# Grease Ringed by Charge: Substitutions Against a DUF86 Protein

The target is a bacterial DUF86 domain-containing protein, and its site poses a mixed chemical problem. Met70, Met73, Leu76, Val84 and Ile88 offer a greasy surface, but Arg68, Glu91, Arg95, Asp96, Asp99 and Lys103 surround it with charge. A binder must bury the first without leaving the second unsatisfied. Every structure and every verdict on binding here was computed, not measured.

Target: MRDYKLYLSDILESAKKILDYTKNITYDEFMLDSKTIDAVVRNLEIIGEAANKIPEKITALYPEIPWRSMIGMRNLLVHEYFGVSIKIIWETIKRDIPDLIKKIENINL

The binder was a 70-residue miniprotein. Its third helix, beginning near Pro50, supplied most of the modelled contacts, and the loop just before it supplied Asn48.

Starting binder: MSDEYFRKLDRIAEKIAEEIDDPEEAGDRALDEFIKLIRENGLENSSNLPFDFAYMLAYLFMLLEEKARQ

Here is the predicted structure of the unmutated complex.
């Protein structure tokens, strides 16, 4: 079963895109940049969708990766009131996404 | 994080959804309750706190949508 490695690669690629899209901008600039917000939101959805497709026997091997919460973020984004969520998206970009990239890169793909 | 931790997040969301109908007010209360839980359990330096709060918010908003359809 090699399909799960493709999903891991999708997560990594999307996480790196998020950092690339948001480098060198401030939170105030981010809040006013609807194109970048949309691109970030789309990639967070891809991350959650890919995480949801990885079998439990695989996710159990990497408990340090926040699989449930990555799926939760995707679910938030489809039901969403943007006020509180923009702040949480920004905090995720600054704190969680760099850490996720490191964790995925430590997996032998 | 443990299953017990996520069960506590679920219960917070459920209580808020019982008490508050307005999603913006519920979201603000959820943030206050999340911060309180993190402090009470000494989790301030934990990884993935933004992701975990997003999980709790997603569940809360699902509950509010279900309630509004009743």
């Amino acid at each position: 079963m090699r399909d799960y490695k493709l999903y891991l690669s999708d997560i990594l690629e999307s996480a790196k895109k998020i950092l690339d899209y948001t480098k060198n901008i401030t939170y105030d600039e981010f809040m006013l940049d609807s194109k970048t917000i949309d691109a970030v939101v789309r990639n967070l959805e891809i991350i959650g969708e890919a995480a949801n497709k990885i079998p439990e026997k695989i996710t159990a091997l990497y408990p340090e990766i926040p699989w449930r919460s990555m799926i939760g973020m995707r679910n938030l984004l489809v039901h969403e009131y943007f006020g509180v969520s923009i702040k949480i998206i920004w905090e995720t970009i600054k704190r969680d996404i760099p850490d996720l990239i490191k964790k995925i890169e430590n997996i032998n793909l | 994080m443990s299953d017990e931790y996520f069960r506590k997040l679920d219960r917070i969301a459920e209580k808020i959804a019982e008490e508050i109908d307005d999603p913006e007010e519920a979201g603000d209360r959820a943030l206050d309750e999340f911060i309180k839980l993190i402090r009470e359990n000494g989790l301030e330096n934990s990884s993935n706190l933004p992701f975990d709060f997003a999980y709790m918010l997603a569940y809360l908003f699902m509950l509010l949508e279900e309630k509004a359809r009743q």

## Histidine for Asn48, leucine for Pro50

The first candidate put histidine in place of Asn48 and leucine in place of Pro50. In the template, Asn48 rested on the target's Pro66, while Pro50 lay against Glu91, Thr92, Arg95 and Asp96.

Now, when it comes to this pair, predicted binding to the target got much worse. Neither new side chain settled into a reliable position, so the contacts could not say which substitution did the harm. The template stayed unchanged.

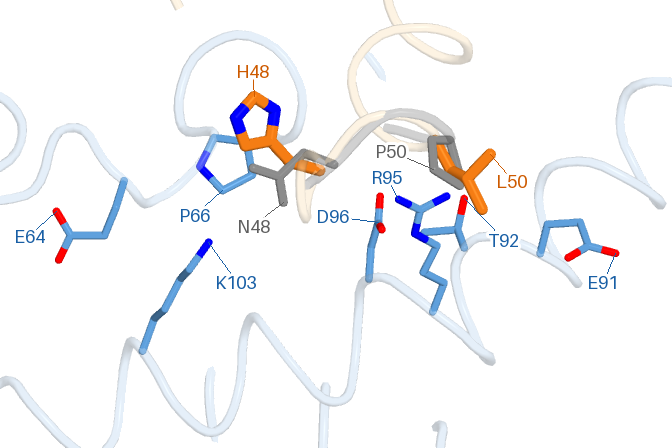
Histidine in place of Asn48 and leucine in place of Pro50, with old side chains gray, new ones orange, and target residues including Pro66, Glu91 and Asp96 blue. Dashes in these pictures mark polar contacts in a single prediction; only those that persist from model to model count as bonds in the text.

## Valine for Pro50, alanine for Tyr55

Next came valine in place of Pro50, again at the start of helix 3, and alanine in place of Tyr55, one turn further along. Tyr55 had covered the target's Arg68 and Ser69.

Binding to the target after this double substitution: greatly reduced, tentatively, as a prediction. Val50 lost Arg95 but gained a backbone hydrogen bond to Asp96. Ala55 lost Arg68 and touched Ser69 and Gly72. Asn48 even gained hydrogen bonds to Lys103 and the backbone of Glu64. The likely cost was lost side-chain surface, though the two changes cannot be separated. The template stood.

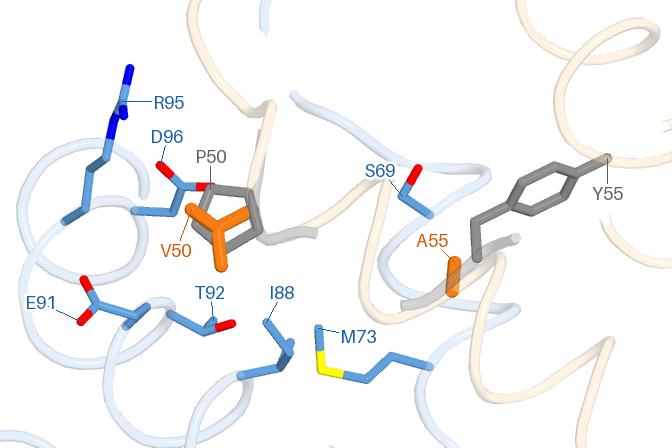
Valine in place of Pro50 and alanine in place of Tyr55, near the target's Ser69, Glu91, Thr92, Arg95 and Asp96.

## Arginine for Asn48

This candidate tested the loop alone, with arginine in place of Asn48, the residue resting on Pro66.

Under arginine at 48, predicted affinity for the target went down sharply. The arginine found no dependable position. The target has both acids and a lysine nearby, so charge alone does not explain the result. Asn48 stayed in the template.

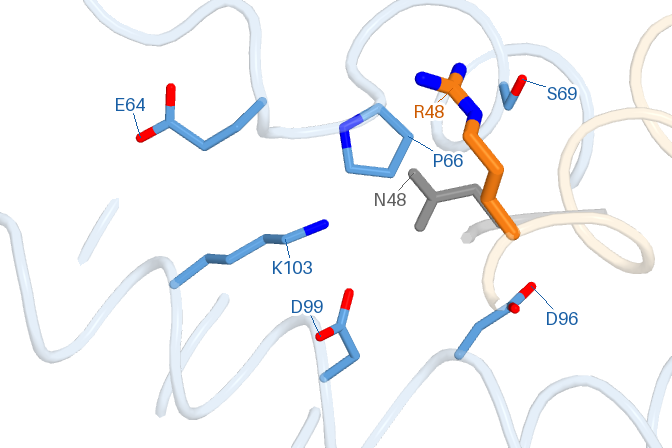
Arginine in place of Asn48, with the target's Pro66, Asp96, Asp99 and Lys103 among the residues drawn.

## Tyrosine for Asn48

The same loop position then received tyrosine, again replacing an asparagine that touched only Pro66.

Now, when it comes to tyrosine at 48, predicted binding to the target got better. Tyr48 packed against Pro66, Asp96, Asp99 and Leu100, and its side chain hydrogen-bonded to Asp99 and to the backbone of Leu100. Phe51 gave up its contact with Pro66. A plausible reason is that tyrosine joins a broad aromatic ring to a polar hydroxyl, suiting a surface that is part greasy, part polar. Tyr48 was carried forward into the template.

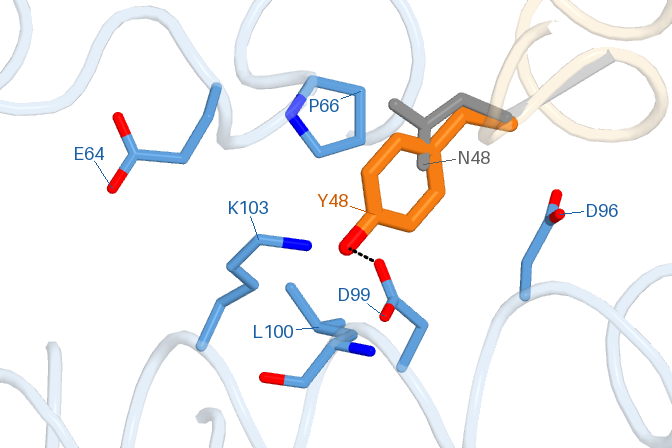
Tyrosine in place of Asn48, with the target's Pro66, Asp96, Asp99 and Leu100 among the residues drawn.

## Lysine for Pro50

With Tyr48 in place, lysine replaced Pro50, which still lay against Glu91, Thr92, Arg95 and Asp96.

Binding to the target after lysine at 50: greatly reduced, tentatively, by the model's reckoning. Lys50 had no trustworthy placement, despite two acids nearby. One inference is that a flexible, charged chain was a poor substitute for proline's compact, nonpolar ring. Pro50 remained.

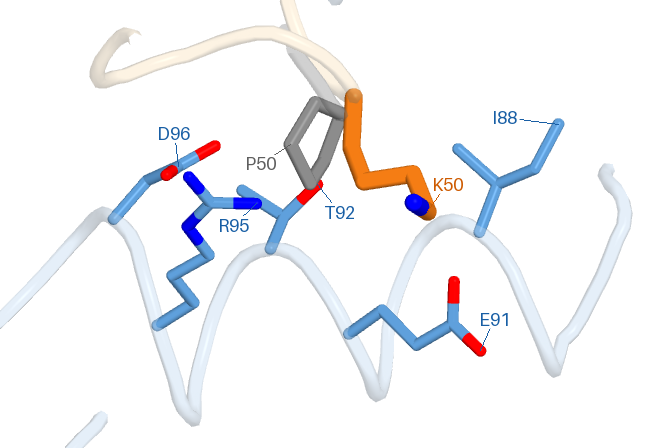
Lysine in place of Pro50, near the target's Glu91, Thr92, Arg95 and Asp96.

## Tryptophan for Phe51

Phe51, in the first turn of helix 3, reached Ser69, Met70, Met73, Thr92 and Asp96 on the target, and its backbone hydrogen-bonded to Asp96. Tryptophan took its place.

Under tryptophan at 51, predicted affinity for the target went down. Yet Trp51 kept all those contacts, including the backbone bond, and added Ile47, Ile97 and Leu100. Meanwhile, Pro50 lost Thr92. Perhaps the larger ring system was too big for the space, but the contact list itself does not explain the loss. Phe51 stayed.

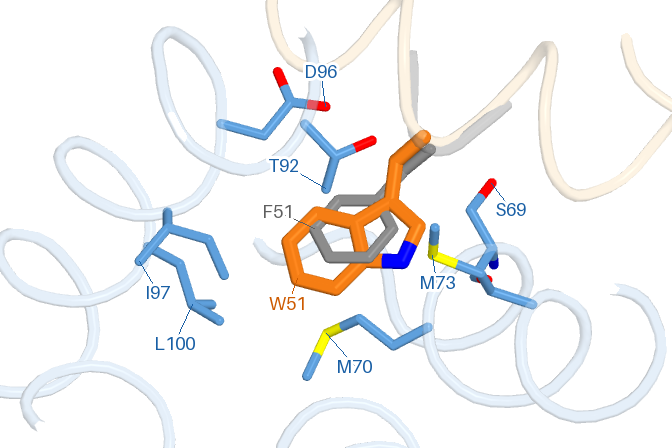
Tryptophan in place of Phe51, near the target's Met70, Met73, Asp96, Ile97 and Leu100.

## Tryptophan for Glu44, arginine for Tyr48

Here tryptophan replaced Glu44, a loop residue only marginally in contact with the target's Arg95, and arginine replaced Tyr48, with its packing and hydrogen bonds around Asp99 and Leu100.

Now, when it comes to this pair, predicted binding to the target got much worse. Neither new residue held a reliable position. Losing Tyr48's aromatic and polar contacts probably hurt, but Trp44 may have contributed. The template kept Glu44 and Tyr48.

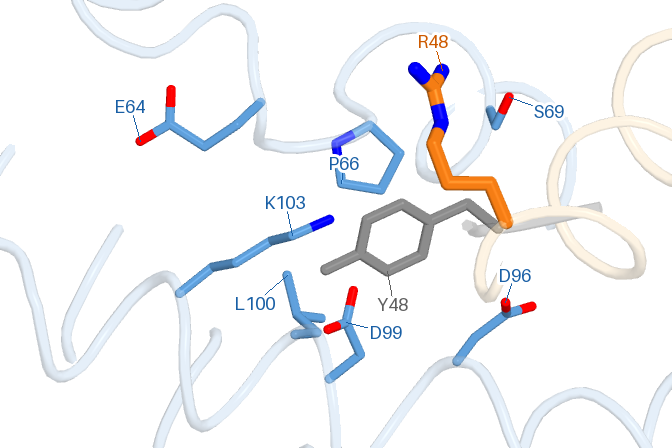
Arginine in place of Tyr48, with the target's Pro66, Asp96, Asp99 and Leu100 among the residues drawn.

## Phenylalanine for Leu57

Leu57, midway along helix 3, packed against the target's Leu76. Phenylalanine replaced it.

Binding to the target after phenylalanine at 57: greatly reduced, tentatively, as computed. Phe57 touched Val84 and Ser85 instead of Leu76. Elsewhere, Phe61 also lost Leu76, and Tyr55 lost Arg68. The bulkier ring probably did not fit where leucine had. Leu57 was retained.

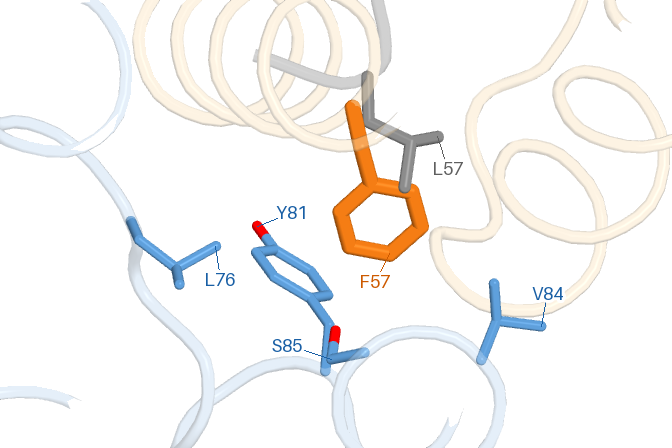
Phenylalanine in place of Leu57, near the target's Leu76, Tyr81, Val84 and Ser85.

## Serine for Tyr55, valine for Phe61

Two aromatics on helix 3 were now cut down together: Tyr55, lying on Arg68, Ser69 and Gly72, became serine, and Phe61, lying on Leu76 and His79, became valine.

Under this pair, predicted affinity for the target went down sharply. Ser55 kept only Ser69. Val61 lost Leu76, though it touched His79, Tyr81 and Phe82. The salt bridge to Arg68 passed from the binder's Asp3 to its Asp10, while Tyr48 gained a backbone hydrogen bond to Asp96 and Leu64 reached Phe82. Loss of aromatic surface is the likeliest reason, with the blame unassigned. Both aromatics stayed.

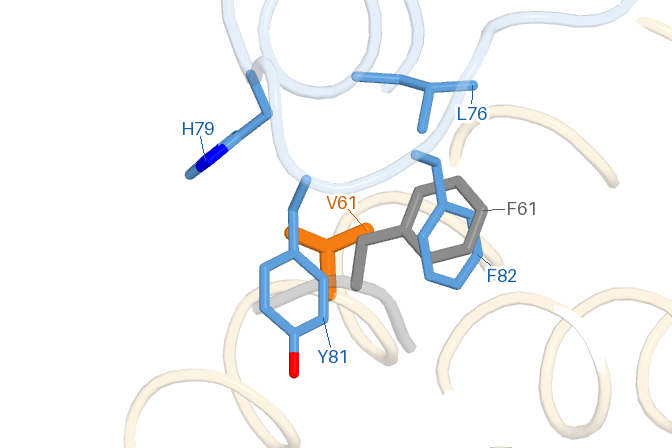
Valine in place of Phe61, near the target's Leu76, His79, Tyr81 and Phe82.

## Glutamine for Tyr48, alanine for Asp52

This candidate carried glutamine in place of Tyr48 and alanine in place of Asp52. Asp52, early in helix 3, hydrogen-bonded to the target's Ser69.

Now, when it comes to this double change, predicted binding to the target got much worse. Neither replacement was placed with confidence. Glutamine lacks tyrosine's ring and alanine cannot make a side-chain hydrogen bond, so either loss could have mattered. The template was unchanged.

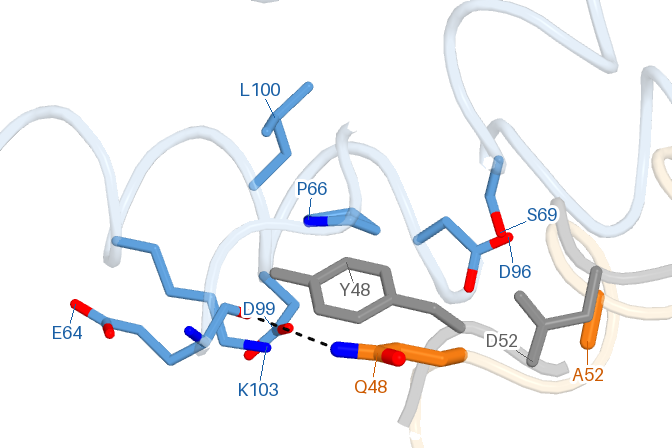
Glutamine in place of Tyr48 and alanine in place of Asp52, with the target's Pro66, Ser69, Asp99 and Leu100 among the residues drawn.

## Aspartate for Ala58

Ala58 sat on helix 3 against the target's Asn75 and Leu76. Aspartate replaced it.

Binding to the target after aspartate at 58: greatly reduced, tentatively, in the prediction. The new residue had no dependable pose. Placing a negative charge against greasy Leu76 is a likely reason. Ala58 stayed.

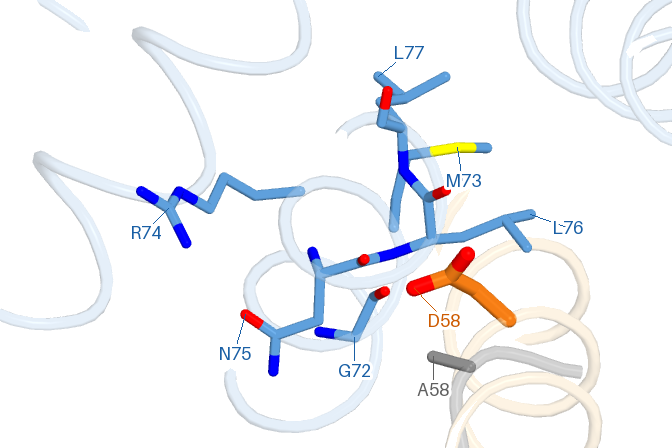
Aspartate in place of Ala58, laid onto the earlier design's pose, near the target's Met73, Asn75 and Leu76.

## Proline for Asp52, isoleucine for Phe61

Proline replaced Asp52, the partner of Ser69, while isoleucine replaced Phe61, which packed against Leu76 and His79.

Under these two substitutions, predicted affinity for the target went down sharply. Neither residue could be placed reliably. Proline's side chain cannot hydrogen-bond to Ser69, a plausible contributor, but isoleucine's share is unknown. Asp52 and Phe61 remained.

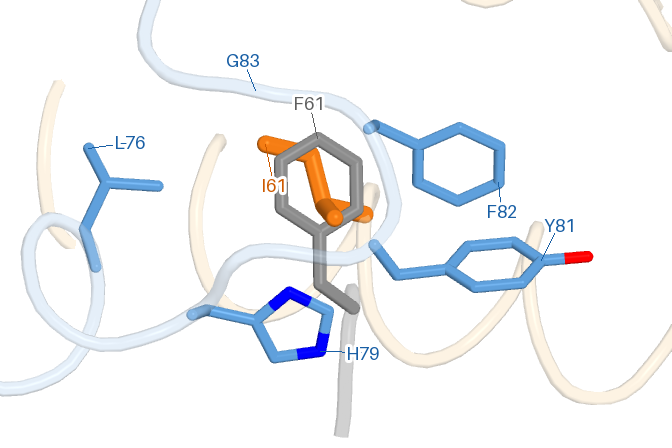
Isoleucine in place of Phe61, near the target's Leu76, His79, Tyr81 and Phe82.

## Asparagine for Asp52

Asparagine then replaced Asp52 by itself, putting the hydrogen bond to Ser69 to a gentler test.

Now, when it comes to asparagine at 52, predicted binding to the target stayed about where it was. Asn52 kept the bond to Ser69. Ala58 also touched Gly72, and Glu65 packed against and hydrogen-bonded to Tyr81. The likely reading is that a small polar group matters here more than a negative charge. With no clear gain, the template kept Asp52.

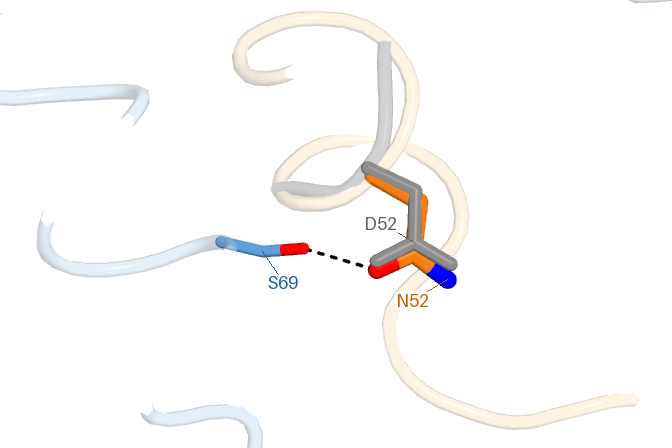
Asparagine in place of Asp52, near the target's Ser69.

## Tyrosine for Asp52

The same position then received tyrosine, again replacing the aspartate bonded to Ser69.

Binding to the target after tyrosine at 52: greatly reduced, tentatively, according to the model. Tyr52 packed against Ser69 but made no hydrogen bond to it. Phe51 regained Pro66 and Tyr55 bonded to Arg68, without rescuing the prediction. Tyrosine's size probably suited this spot poorly. Asp52 stayed.

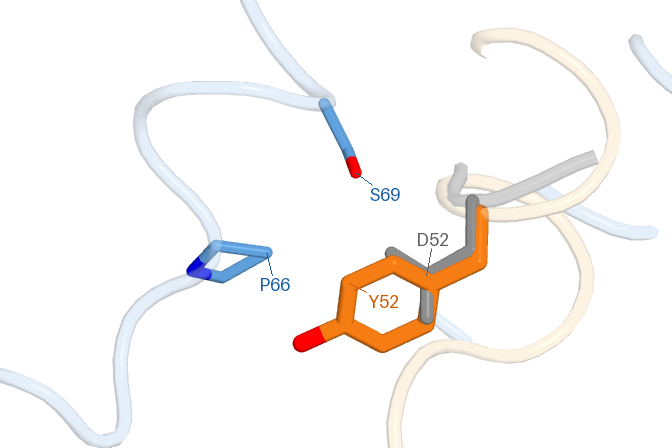
Tyrosine in place of Asp52, near the target's Pro66 and Ser69.

## Methionine for Tyr48, isoleucine for Phe53

Methionine replaced Tyr48, and isoleucine replaced Phe53, a helix 3 residue lying on the target's Val84 and Ile88.

Under this pair, predicted affinity for the target went down sharply. Met48 kept Tyr48's packing, added Lys103, and gained a backbone hydrogen bond to Asp96, but lost the side-chain hydrogen bonds. Ile53 kept Ile88 and lost Val84. Ser47 bonded to Asp99 and Phe51 touched Pro66, while Leu57 lost Leu76. The missing tyrosine hydroxyl may have counted, though Ile53 clouds the case. The template stood.

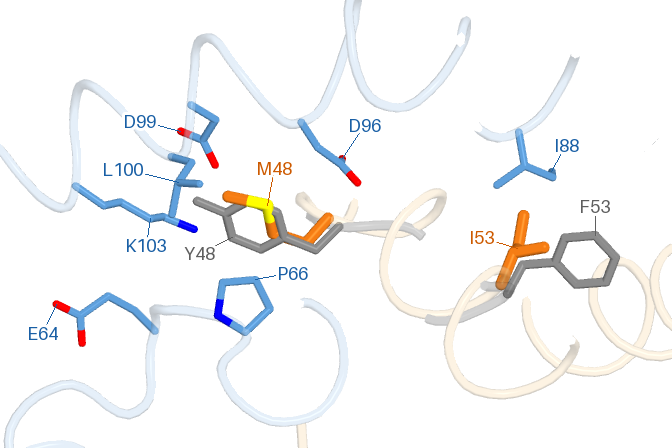
Methionine in place of Tyr48 and isoleucine in place of Phe53, with the target's Pro66, Ile88, Asp99 and Leu100 among the residues drawn.

## Glutamate for Tyr48, tyrosine for Pro50

Glutamate replaced Tyr48, and tyrosine replaced Pro50 against Glu91, Thr92, Arg95 and Asp96.

Now, when it comes to this combination, predicted binding to the target got much worse. Glu48 retained only Pro66. Tyr50 kept all of proline's contacts and added a backbone hydrogen bond to Asp96, while Ser47 gained contact with Asp99 and a bond to Lys103. Glutamate's negative charge near Asp96 and Asp99 is a plausible problem, but Tyr50 cannot be cleared. Tyr48 and Pro50 remained.

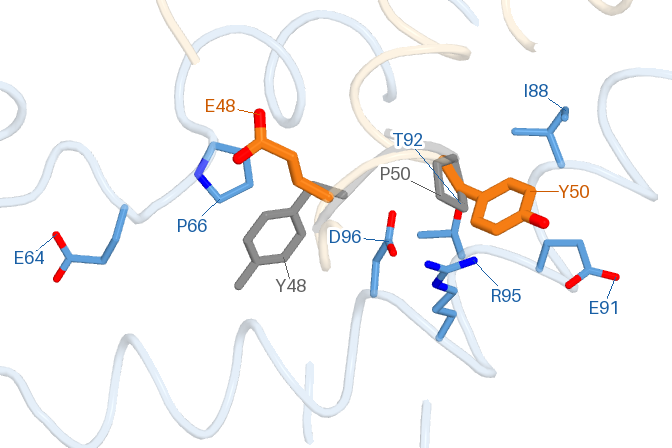
Glutamate in place of Tyr48 and tyrosine in place of Pro50, with the target's Pro66, Glu91, Arg95 and Asp96 among the residues drawn.

## Tryptophan for Leu57

Leu57, packed on Leu76, was replaced by tryptophan.

Binding to the target after tryptophan at 57: greatly reduced, tentatively, as modelled. Trp57 touched Tyr81 and Ser85 instead. Ala58 lost Asn75 and Leu76, and Phe61 exchanged Leu76 for Leu77. Phe51 gained Pro66 and Leu100. As with phenylalanine, excess bulk is the probable reason. Leu57 stayed.

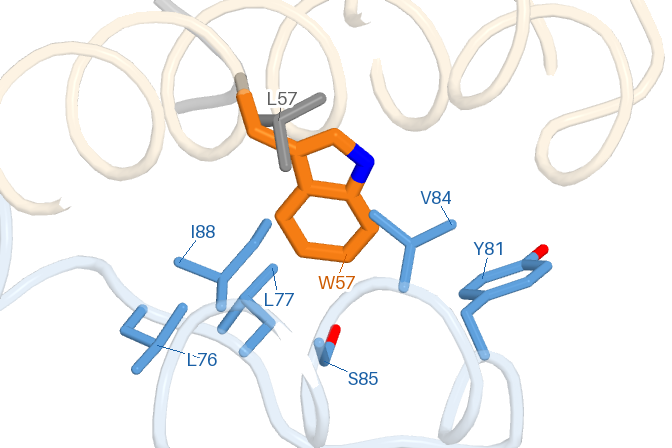
Tryptophan in place of Leu57, near the target's Leu76, Leu77, Tyr81 and Ser85.

## Tyrosine for Leu37, arginine for Met62

This candidate changed residues at or beyond the interface's edge. Tyrosine replaced Leu37, a helix 2 residue without a steady target contact, and arginine replaced Met62, a helix 3 residue only just within reach of His79.

Under this pair, predicted affinity for the target went up. Yet Tyr37 still had no steady contact, and Arg62 remained only marginally near His79. The contacts do not explain the gain or divide the credit. Both substitutions entered the template.

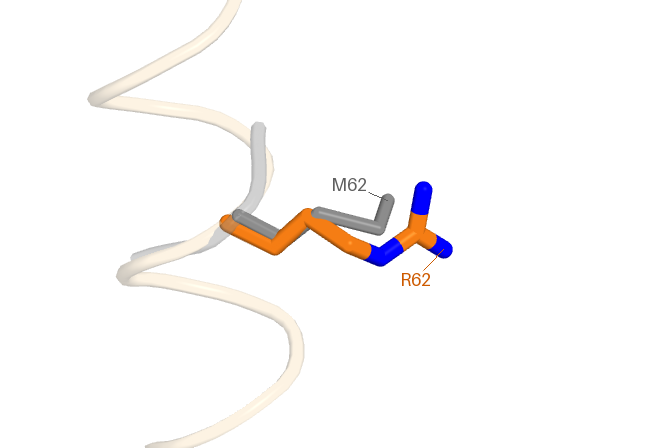
Arginine in place of Met62, with no target residue close enough to be drawn.

## The best design and what this target wants

The best design overall combined Tyr37, Tyr48 and Arg62, and its predicted binding was far better than the starting binder's.

Final binder: MSDEYFRKLDRIAEKIAEEIDDPEEAGDRALDEFIKYIRENGLENSSYLPFDFAYMLAYLFRLLEEKARQ

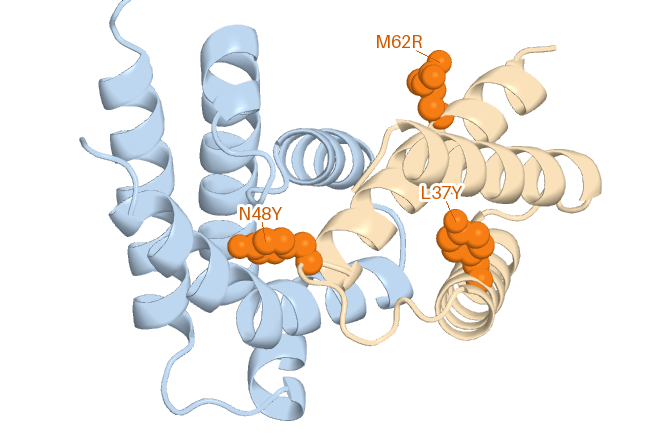
The whole final complex, with the target pale blue, the binder pale orange, and the side chains that differ from the start shown as orange spheres.

The predictions favor a binder that fills the greasy surface snugly and meets its polar rim with well-placed hydrogen bonds. At position 48, they favor tyrosine, which packs and hydrogen-bonds around Asp99 and Leu100. Arginine alone failed there, while histidine, glutamine, methionine and glutamate failed only in company.

At 50, proline is favored: lysine alone was poor, and leucine, valine and tyrosine fared badly in pairs. Phenylalanine at 51 was preferred to tryptophan, even though tryptophan made more contacts. Position 52 wants a small polar residue able to hydrogen-bond to Ser69. Aspartate and asparagine were about equal, and tyrosine was much worse.

Position 57 favors leucine against Leu76 over larger aromatics, and 58 favors small, uncharged alanine over aspartate. Keeping the aromatics at 53, 55 and 61 looks prudent, but they were changed only alongside other residues, so their separate worth is unsettled. The benefit of Tyr37 with Arg62 is likewise a joint one, still without an explanation in the contacts.

The things to avoid, then, are charge against the greasy center, extra bulk where the fit is already close, and the assumption that more contacts mean better predicted binding.